# Substitutions in a minibinder against a phage CII family protein

A lone tyrosine is the only aromatic residue in this binding site, a largely helical surface of hydrophobic and charged side chains. The target is a phage regulatory CII family protein from Hyphomicrobiales, possibly just one domain of it.

Target sequence: MNGRPFSRADYLAIKSATRRACEAAGPLSEIASHTRVDAPILSRYGNPEESVFIPLDVAMDLDALSGGARILKAYAAALGYELVRAERGKATEDLYQHVGDIGKASGNLLSEMCEAKSDGAVTPAEAERIDRKADEVEDKVAHLRADMRRVQARGQ

The starting 93-residue minibinder meets it with two helices: DDVDKFLDELEKLIDKFQDGREKLIKKFKKMPDDDTDDTDDDDDEDDVDLTEDFIKFIIEFLINFVEIIILVSKLVIDVKKDKDDKKKKRKSQ

Structure prediction before any mutation:
């Protein structure tokens, strides 16, 4: 453990991403039936008090089952990378979905801000939730930008 | 071209949003916690400033969101215009 290349926060981010992926994928017993490990072992992978971390192949299974890339994103962030989907789809057909995603994230941000203000003073916990919602908006806008950059490169 | 213009304007909107987010987050860090308060001798209007900054961010956010919708709508209209020109060419046979 001493002399490892990442910060404690980086390793805890892997645990948090694992736990969130499990919560998104469903009951642990159902998840385990699609992996090579048992449900108690899956639970340990996301527990910050446990030293055991999720193996890469199980992380691939879990991200796929949860319909996201939560663990992969945490790993990439620890290395200083951002994820870009490898799809070569028609970006103009995706424009309506991008607008919808941005609108949903924007509505969540606005709703969080209005609820925080209606309680009088914004607490530190409310400020963190607002910041997370703002990050989600930026993420959806970045997806739109990435798709349009692919269209730009393909056209010229 | 249309895609180049779209990306130029989108990057301006991203910068505006990030700037507004950073200003708001700085205000939250300035909120009195029971922890570090090395910034003494400063203003006495944290409540008033925070309220005005909150409203300003909301207004700027709504403007930016409307601008994104307009930008995407213009791109969609340009794509439909190209398709309609092809239909006119086909109907003129």
């Amino acid at each position: 453990m001493n002399g490892r290349p990442f910060s404690r926060a980086d390793y805890l981010a892997i645990k948090s991403a694992t736990r969130r992926a499990c919560e998104a994928a469903g009951p642990l017993s159902e998840i385990a039936s699609h992996t090579r490990v048992d449900a108690p072992i899956l639970s340990r992978y996301g527990n910050p008090e446990e030293s055991v971390f999720i193996p890469l192949d199980v992380a691939m299974d879990l991200d796929a089952l949860s319909g996201g890339a939560r663990i992969l994103k945490a790993y990439a962030a620890a290395l200083g990378y951002e994820l870009v989907r490898a799809e070569r789809g028609k970006a103009t057909e995706d424009l309506y979905q991008h607008v919808g995603d941005i609108g949903k994230a924007s509505g969540n941000l606005l709703s969080e801000m209005c609820e925080a203000k209606s309680d009088g003073a914004v607490t530190p916990a409310e400020a963190e939730r607002i910041d997370r919602k703002a990050d989600e908006v930026e993420d959806k806008v970045a997806h739109l930008r990435a798709d349009m950059r692919r269209v730009q490169a393909r056209g010229q | 071209d249309d895609v180049d213009k779209f990306l130029d304007e989108l990057e301006k909107l991203i910068d505006k949003f990030q700037d507004g987010r950073e200003k708001l987050i700085k205000k939250f860090k300035k909120m009195p916690d029971d922890d570090t308060d090395d910034t003494d001798d400063d203003d006495d209007e944290d409540d008033v400033d925070l309220t005005e900054d909150f409203i300003k961010f909301i207004i700027e956010f709504l403007i930016n969101f409307v601008e994104i919708i307009i930008l995407v709508s213009k791109l969609v209209i340009d794509v439909k215009k190209d398709k309609d020109d092809k239909k006119k060419k086909r109907k003129s046979q």

All structures and binding outcomes here are computed, not measured. Every substitution is in the binder, and each mutant is compared with the reference, the best design up to that point.

## 1. V76->I

What does V76->I do in helix 2? It is predicted to be neutral. Valine rests against target Y96, and isoleucine also reaches L95. The extra carbon apparently fits without adding much, and valine stays.

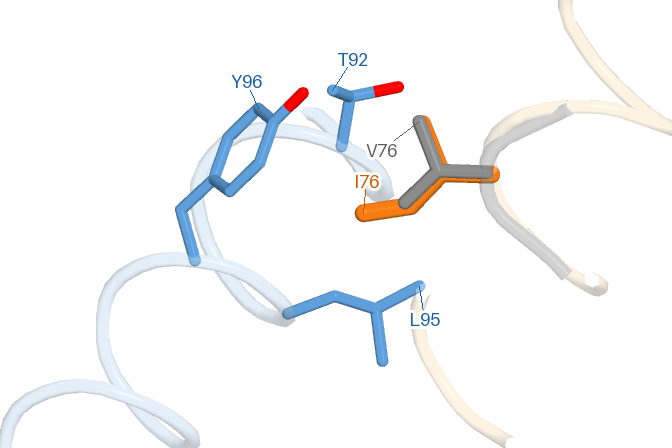
V76->I beside target T92, L95 and Y96, with the old side chain gray, the new one orange and target residues blue. Throughout, dashed lines are the polar contacts of just the one model drawn; a bond that most other predictions lack is treated as absent in the text.

## 2. F54->T

How does helix 2 respond to F54->T? This substitution is expected to reduce affinity and is dropped. F54 lies against target M113, K117, V122 and I130, whereas the mutant cannot be placed reliably. Small, polar threonine probably leaves this mostly nonpolar patch unfilled.

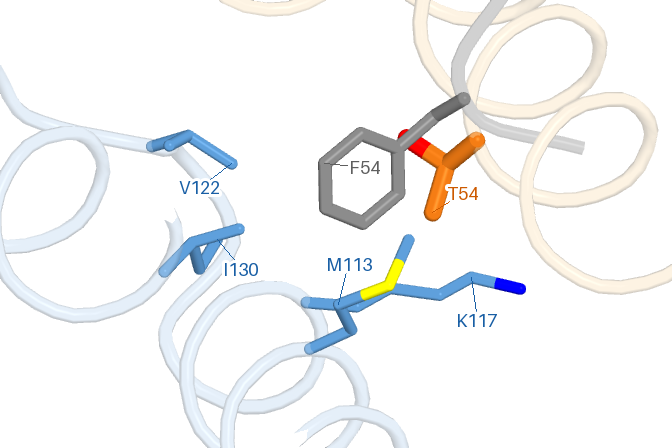
F54->T with target M113, K117, V122 and I130.

## 3. F6->I

What follows from F6->I in helix 1? The mutant is expected to be a stronger binder and becomes the reference. Phenylalanine touches target L144 and M148, while isoleucine keeps only M148, and binder T51 loses its hydrogen bond to target K117. These losses do not explain the gain, though a compact side chain may fit more easily.

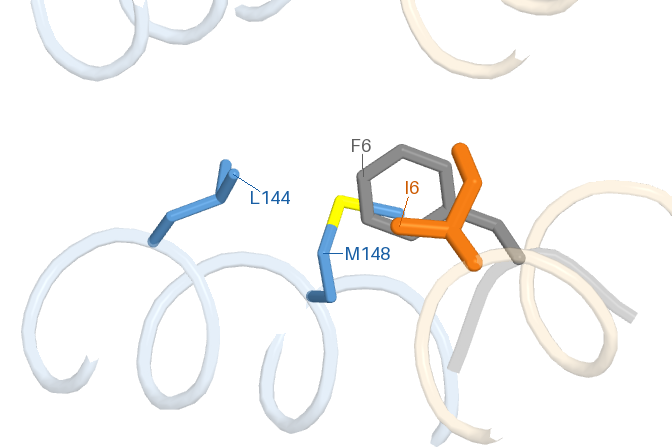
F6->I with target L144 and M148.

## 4. V48->Q

Does V48->Q, in helix 2, change anything? Predicted affinity is about the same, so the reference stands. Neither valine nor glutamine keeps a lasting contact with the target, which likely explains why polarity matters little here.

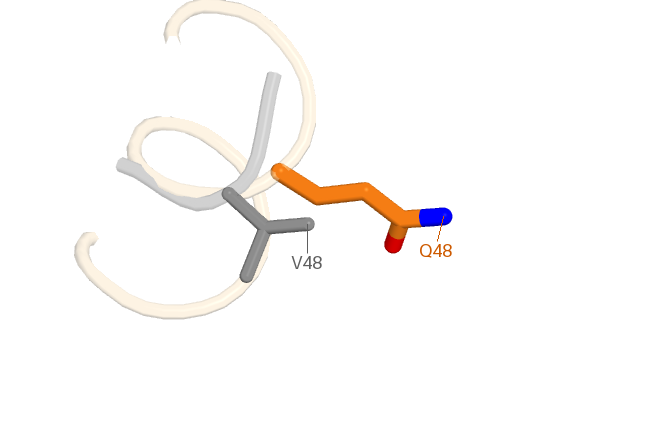
V48->Q, with no target residue near enough to draw.

## 5. F65->H

What happens when F65->H exchanges one ring for another in helix 2? The substitution is predicted to be deleterious, and F65 stays. Phenylalanine covers target V99, I102 and G103, but the histidine mutant has no dependable modelled position. Glycine leaves room for a ring, and the hydrophobic neighbors probably favor a nonpolar one.

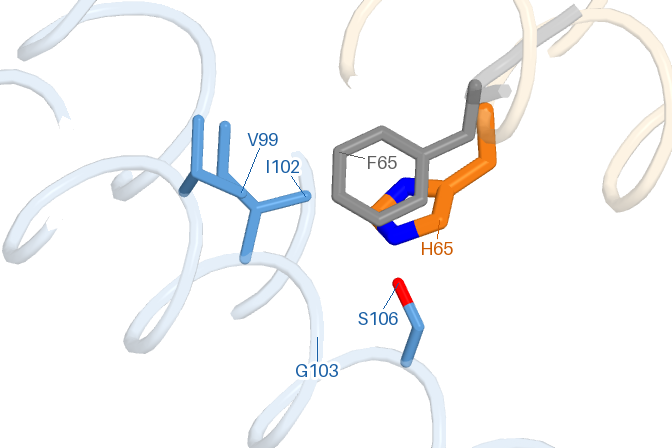
F65->H with target V99, I102, G103 and S106.

## 6. D1->E, E11->A, I14->F and M31->Y

How do D1->E, E11->A, I14->F and M31->Y act together? They are expected to reduce affinity sharply and are discarded. In the reference, loop residues D1 and M31 respectively hydrogen-bond to target Q156 and graze V122. In helix 1, E11 forms salt bridges with target R145 and R149, and I14 contacts V141 and R145.

The mutant's placement is uncertain. Lost charge at 11 or crowding at 14 could be responsible, but no substitution is isolated.

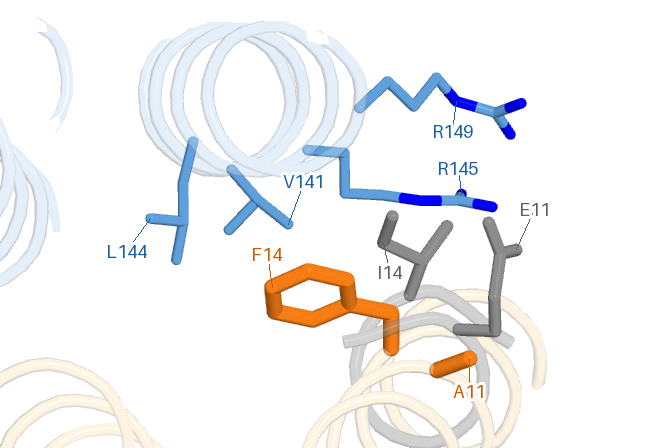
I14->F and E11->A with target V141, L144, R145 and R149.

## 7. I6->Y

What is the effect of I6->Y in helix 1? A weaker binder is expected, so isoleucine remains. Tyrosine only brushes target M148, where isoleucine sits snugly. Binder V3 also loses M148, although V72 gains target L144. With both phenylalanine and tyrosine trailing isoleucine, this position seems to prefer a compact aliphatic side chain.

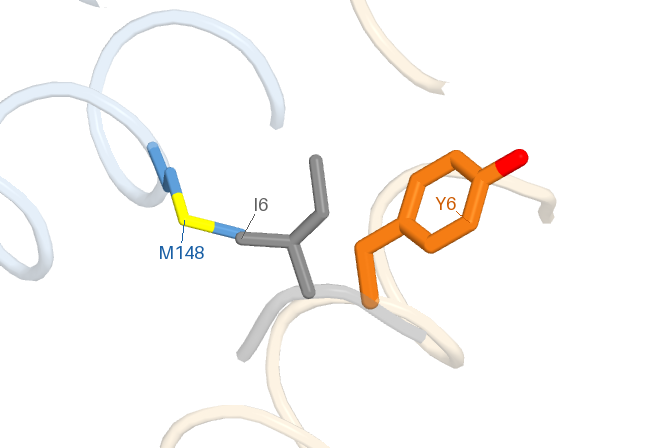
I6->Y with target M148.

## 8. E11->D, Q18->K, R21->L and V72->Y

What comes of combining E11->D, Q18->K, R21->L and V72->Y? The set is predicted to be strongly deleterious and is not kept. In reference helix 1, E11 pairs with target R145 and R149, Q18 skims E138, and R21 forms salt bridges with D131, D135 and E138. In helix 2, V72 touches target V99.

No trustworthy arrangement emerges for the mutant. Leucine cannot pair with the acidic cluster, and tyrosine may crowd V99, but their separate effects are unknown.

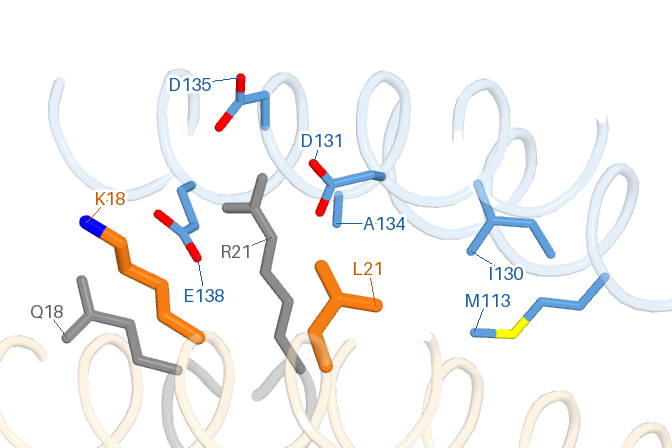
R21->L and Q18->K, overlaid on the earlier design's pose, with target M113, I130, D131, A134, D135 and E138.

## 9. S73->D

How does S73->D fare in helix 2? It is expected to enhance affinity greatly, and this mutant becomes the reference. Serine hardly reaches target Y96, while aspartate hydrogen-bonds to it. A carboxylate is a good acceptor for a tyrosine hydroxyl, so the new bond plausibly anchors this end of the helix.

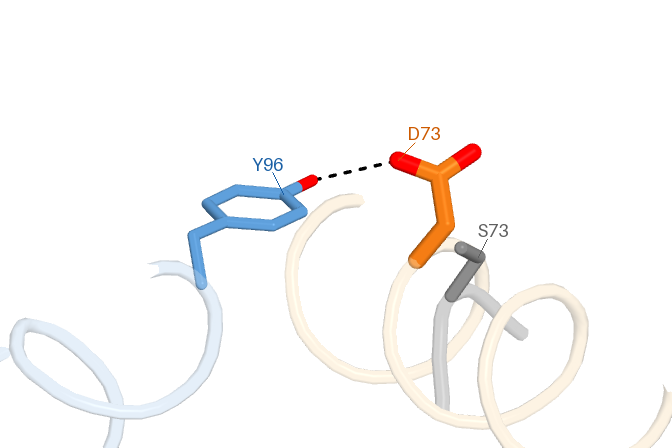
S73->D with target Y96.

## 10. F61->N

What does F61->N do in the middle of helix 2? The mutant is expected to be a weaker binder and is set aside. Phenylalanine contacts target S106 and V137, whereas asparagine hydrogen-bonds to the side chain and backbone of S106.

Elsewhere, binder F57 and V72 gain contacts, while V3, L10 and L13 lose target M148, L144 and V141, respectively. The new hydrogen bonds apparently cannot make up for the ring's hydrophobic bulk.

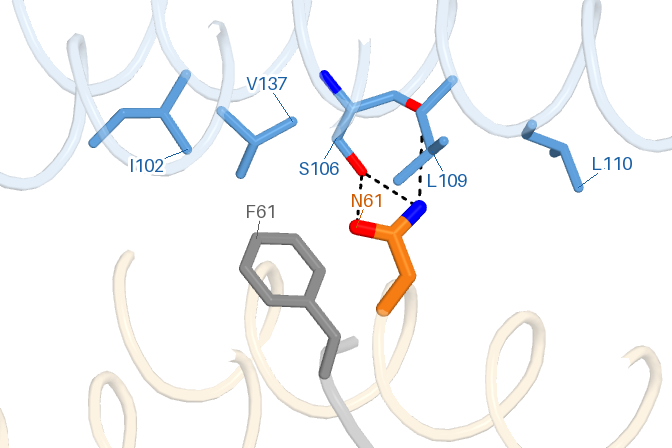
F61->N with target I102, S106, L109, L110 and V137.

## 11. E11->D, F28->L, F57->V and K80->R

What is the joint effect of E11->D, F28->L, F57->V and K80->R? The combination is predicted to be beneficial, and all four enter the reference. In helix 1, D11 keeps the salt bridge to target R145 but not R149, and L28 keeps V122 and A127 but not I130. In helix 2, V57 gives up target M113, and R80 lightly touches Y96, where lysine had no stable contact.

Binder L24 and T51 now reach M113, and I14 trades target R145 for E138, while L13 loses V141. Smaller side chains may let the helices settle differently, but no single substitution can be credited.

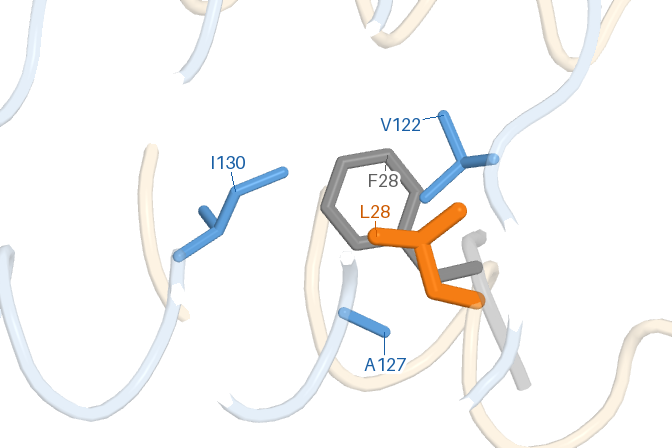
F28->L with target V122, A127 and I130.

## 12. L62->M

Does L62->M matter in helix 2? The prediction is neutral, and leucine is retained. Both residues lie against target S106, and their similar size and hydrophobicity probably make them interchangeable.

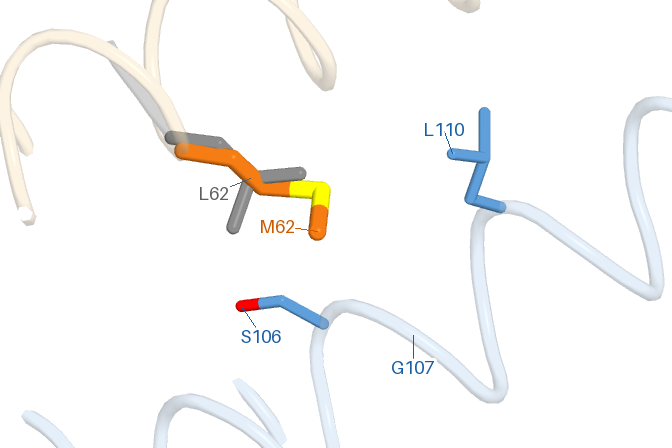
L62->M with target S106, G107 and L110.

## 13. I69->S

What follows from I69->S in helix 2? No clear change in affinity is expected, so I69 stays. Serine has only a glancing contact with target V99, which isoleucine meets fully. Binder L7 and F61 gain target R145 and S106, respectively, perhaps offsetting the loss.

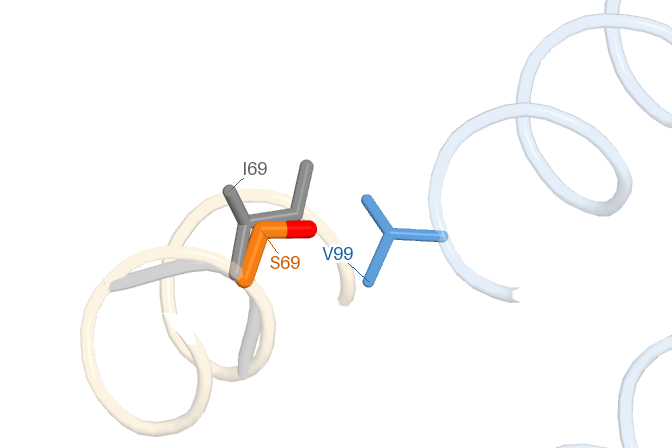
I69->S with target V99.

## 14. R21->H

How does helix 1 respond to R21->H? The substitution is predicted to be neutral and is not adopted. Arginine's salt bridges to target D131, D135 and E138 give way to hydrogen bonds with D131 and E138, while contact with A134 persists. Binder Q18, E52 and L62 lose their links to target E138, K117 and S106, respectively. A polar partner for the acids may be enough.

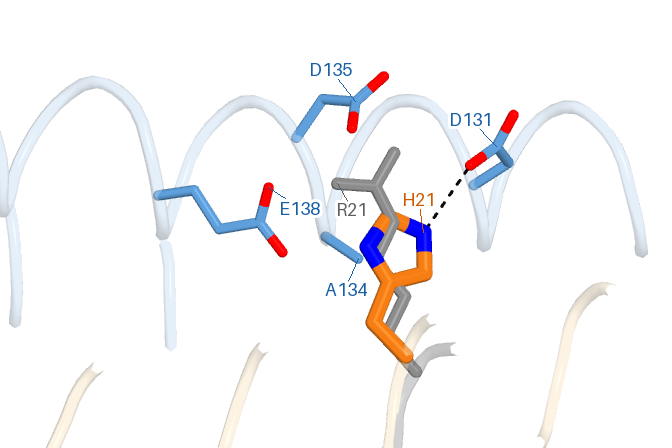
R21->H with target D131, A134, D135 and E138.

## 15. R21->K

What does R21->K do at the same position? Affinity is expected to hold about level, and arginine stays. Lysine keeps the salt bridges to target D135 and E138 but loses arginine's bonds to the side chain and backbone of D131. Those bonds therefore seem dispensable when other polar contacts remain.

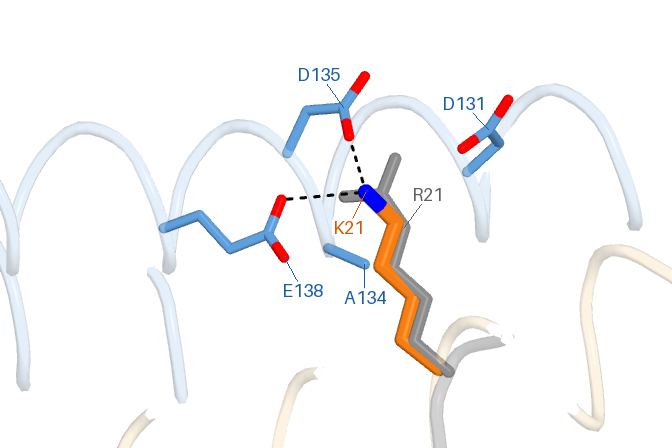
R21->K with target D131, A134, D135 and E138.

## 16. D11->Q, R21->W, V48->L and I69->V

What results from D11->Q, R21->W, V48->L and I69->V together? A much weaker binder is expected, and the reference is unchanged. In helix 1, Q11 contacts target M148 instead of pairing with R145, and W21 leaves the acidic cluster for L109, L110 and M113. In helix 2, L48 remains without a lasting contact, and V69 keeps target V99.

Binder F17, Q18 and T51 lose contacts, while F61 gains target S106 and R80 pairs with E93. The binder appears to shift, possibly because charge pairs at 11 and 21 are lost, though the substitutions cannot be separated.

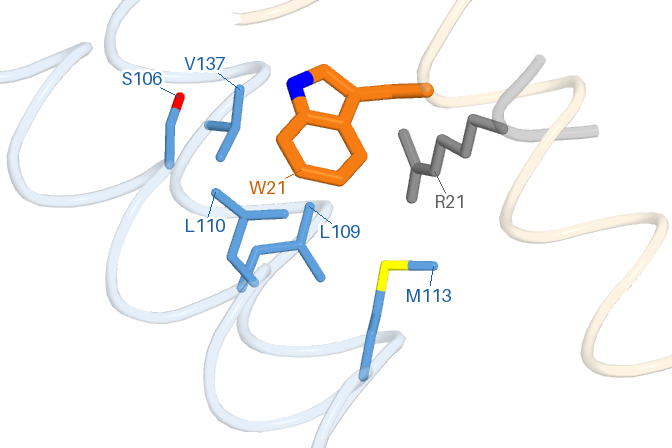
R21->W, with the old binder overlaid on the new pose, near target S106, L109, L110, M113 and V137.

## What this target wants

The best design is mutant 11, carrying F6->I, E11->D, F28->L, F57->V, S73->D and K80->R. It is expected to be a much stronger binder than the start, and its interface is modelled with confidence.

Final sequence: DDVDKILDELDKLIDKFQDGREKLIKKLKKMPDDDTDDTDDDDDEDDVDLTEDFIKVIIEFLINFVEIIILVDKLVIDVRKDKDDKKKKRKSQ

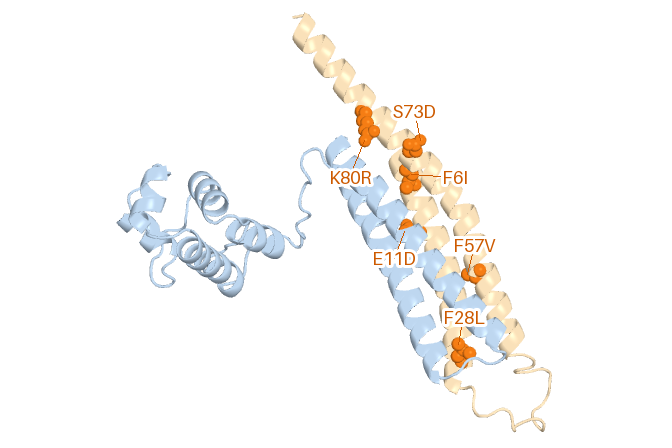
The final complex, with the target pale blue, the binder pale orange and side chains that differ from the start as orange spheres.

The predictions favor a hydrophobic core with polar anchors. Binder F54 covers target L109 and M113, F61 meets I102, V137 and V141, and F65 lies over V99 and I102. Position 6 prefers compact isoleucine against target M148, and aspartate at 73, bonded to target Y96, gives the largest predicted gain from a single substitution.

Arginine, lysine or histidine at binder position 21 suits the target's acidic cluster around E138. An acid at 11 pairs with target R145, though its value is never isolated. Positions 48, 62, 69 and 76 tolerate the single substitutions tried.

The predictions argue against polar replacements at 54, 61 and 65 and aromatic rings at 6. More tentatively, since the evidence comes from combined substitutions, they disfavor hydrophobic residues at 21 and removing the charge at 11.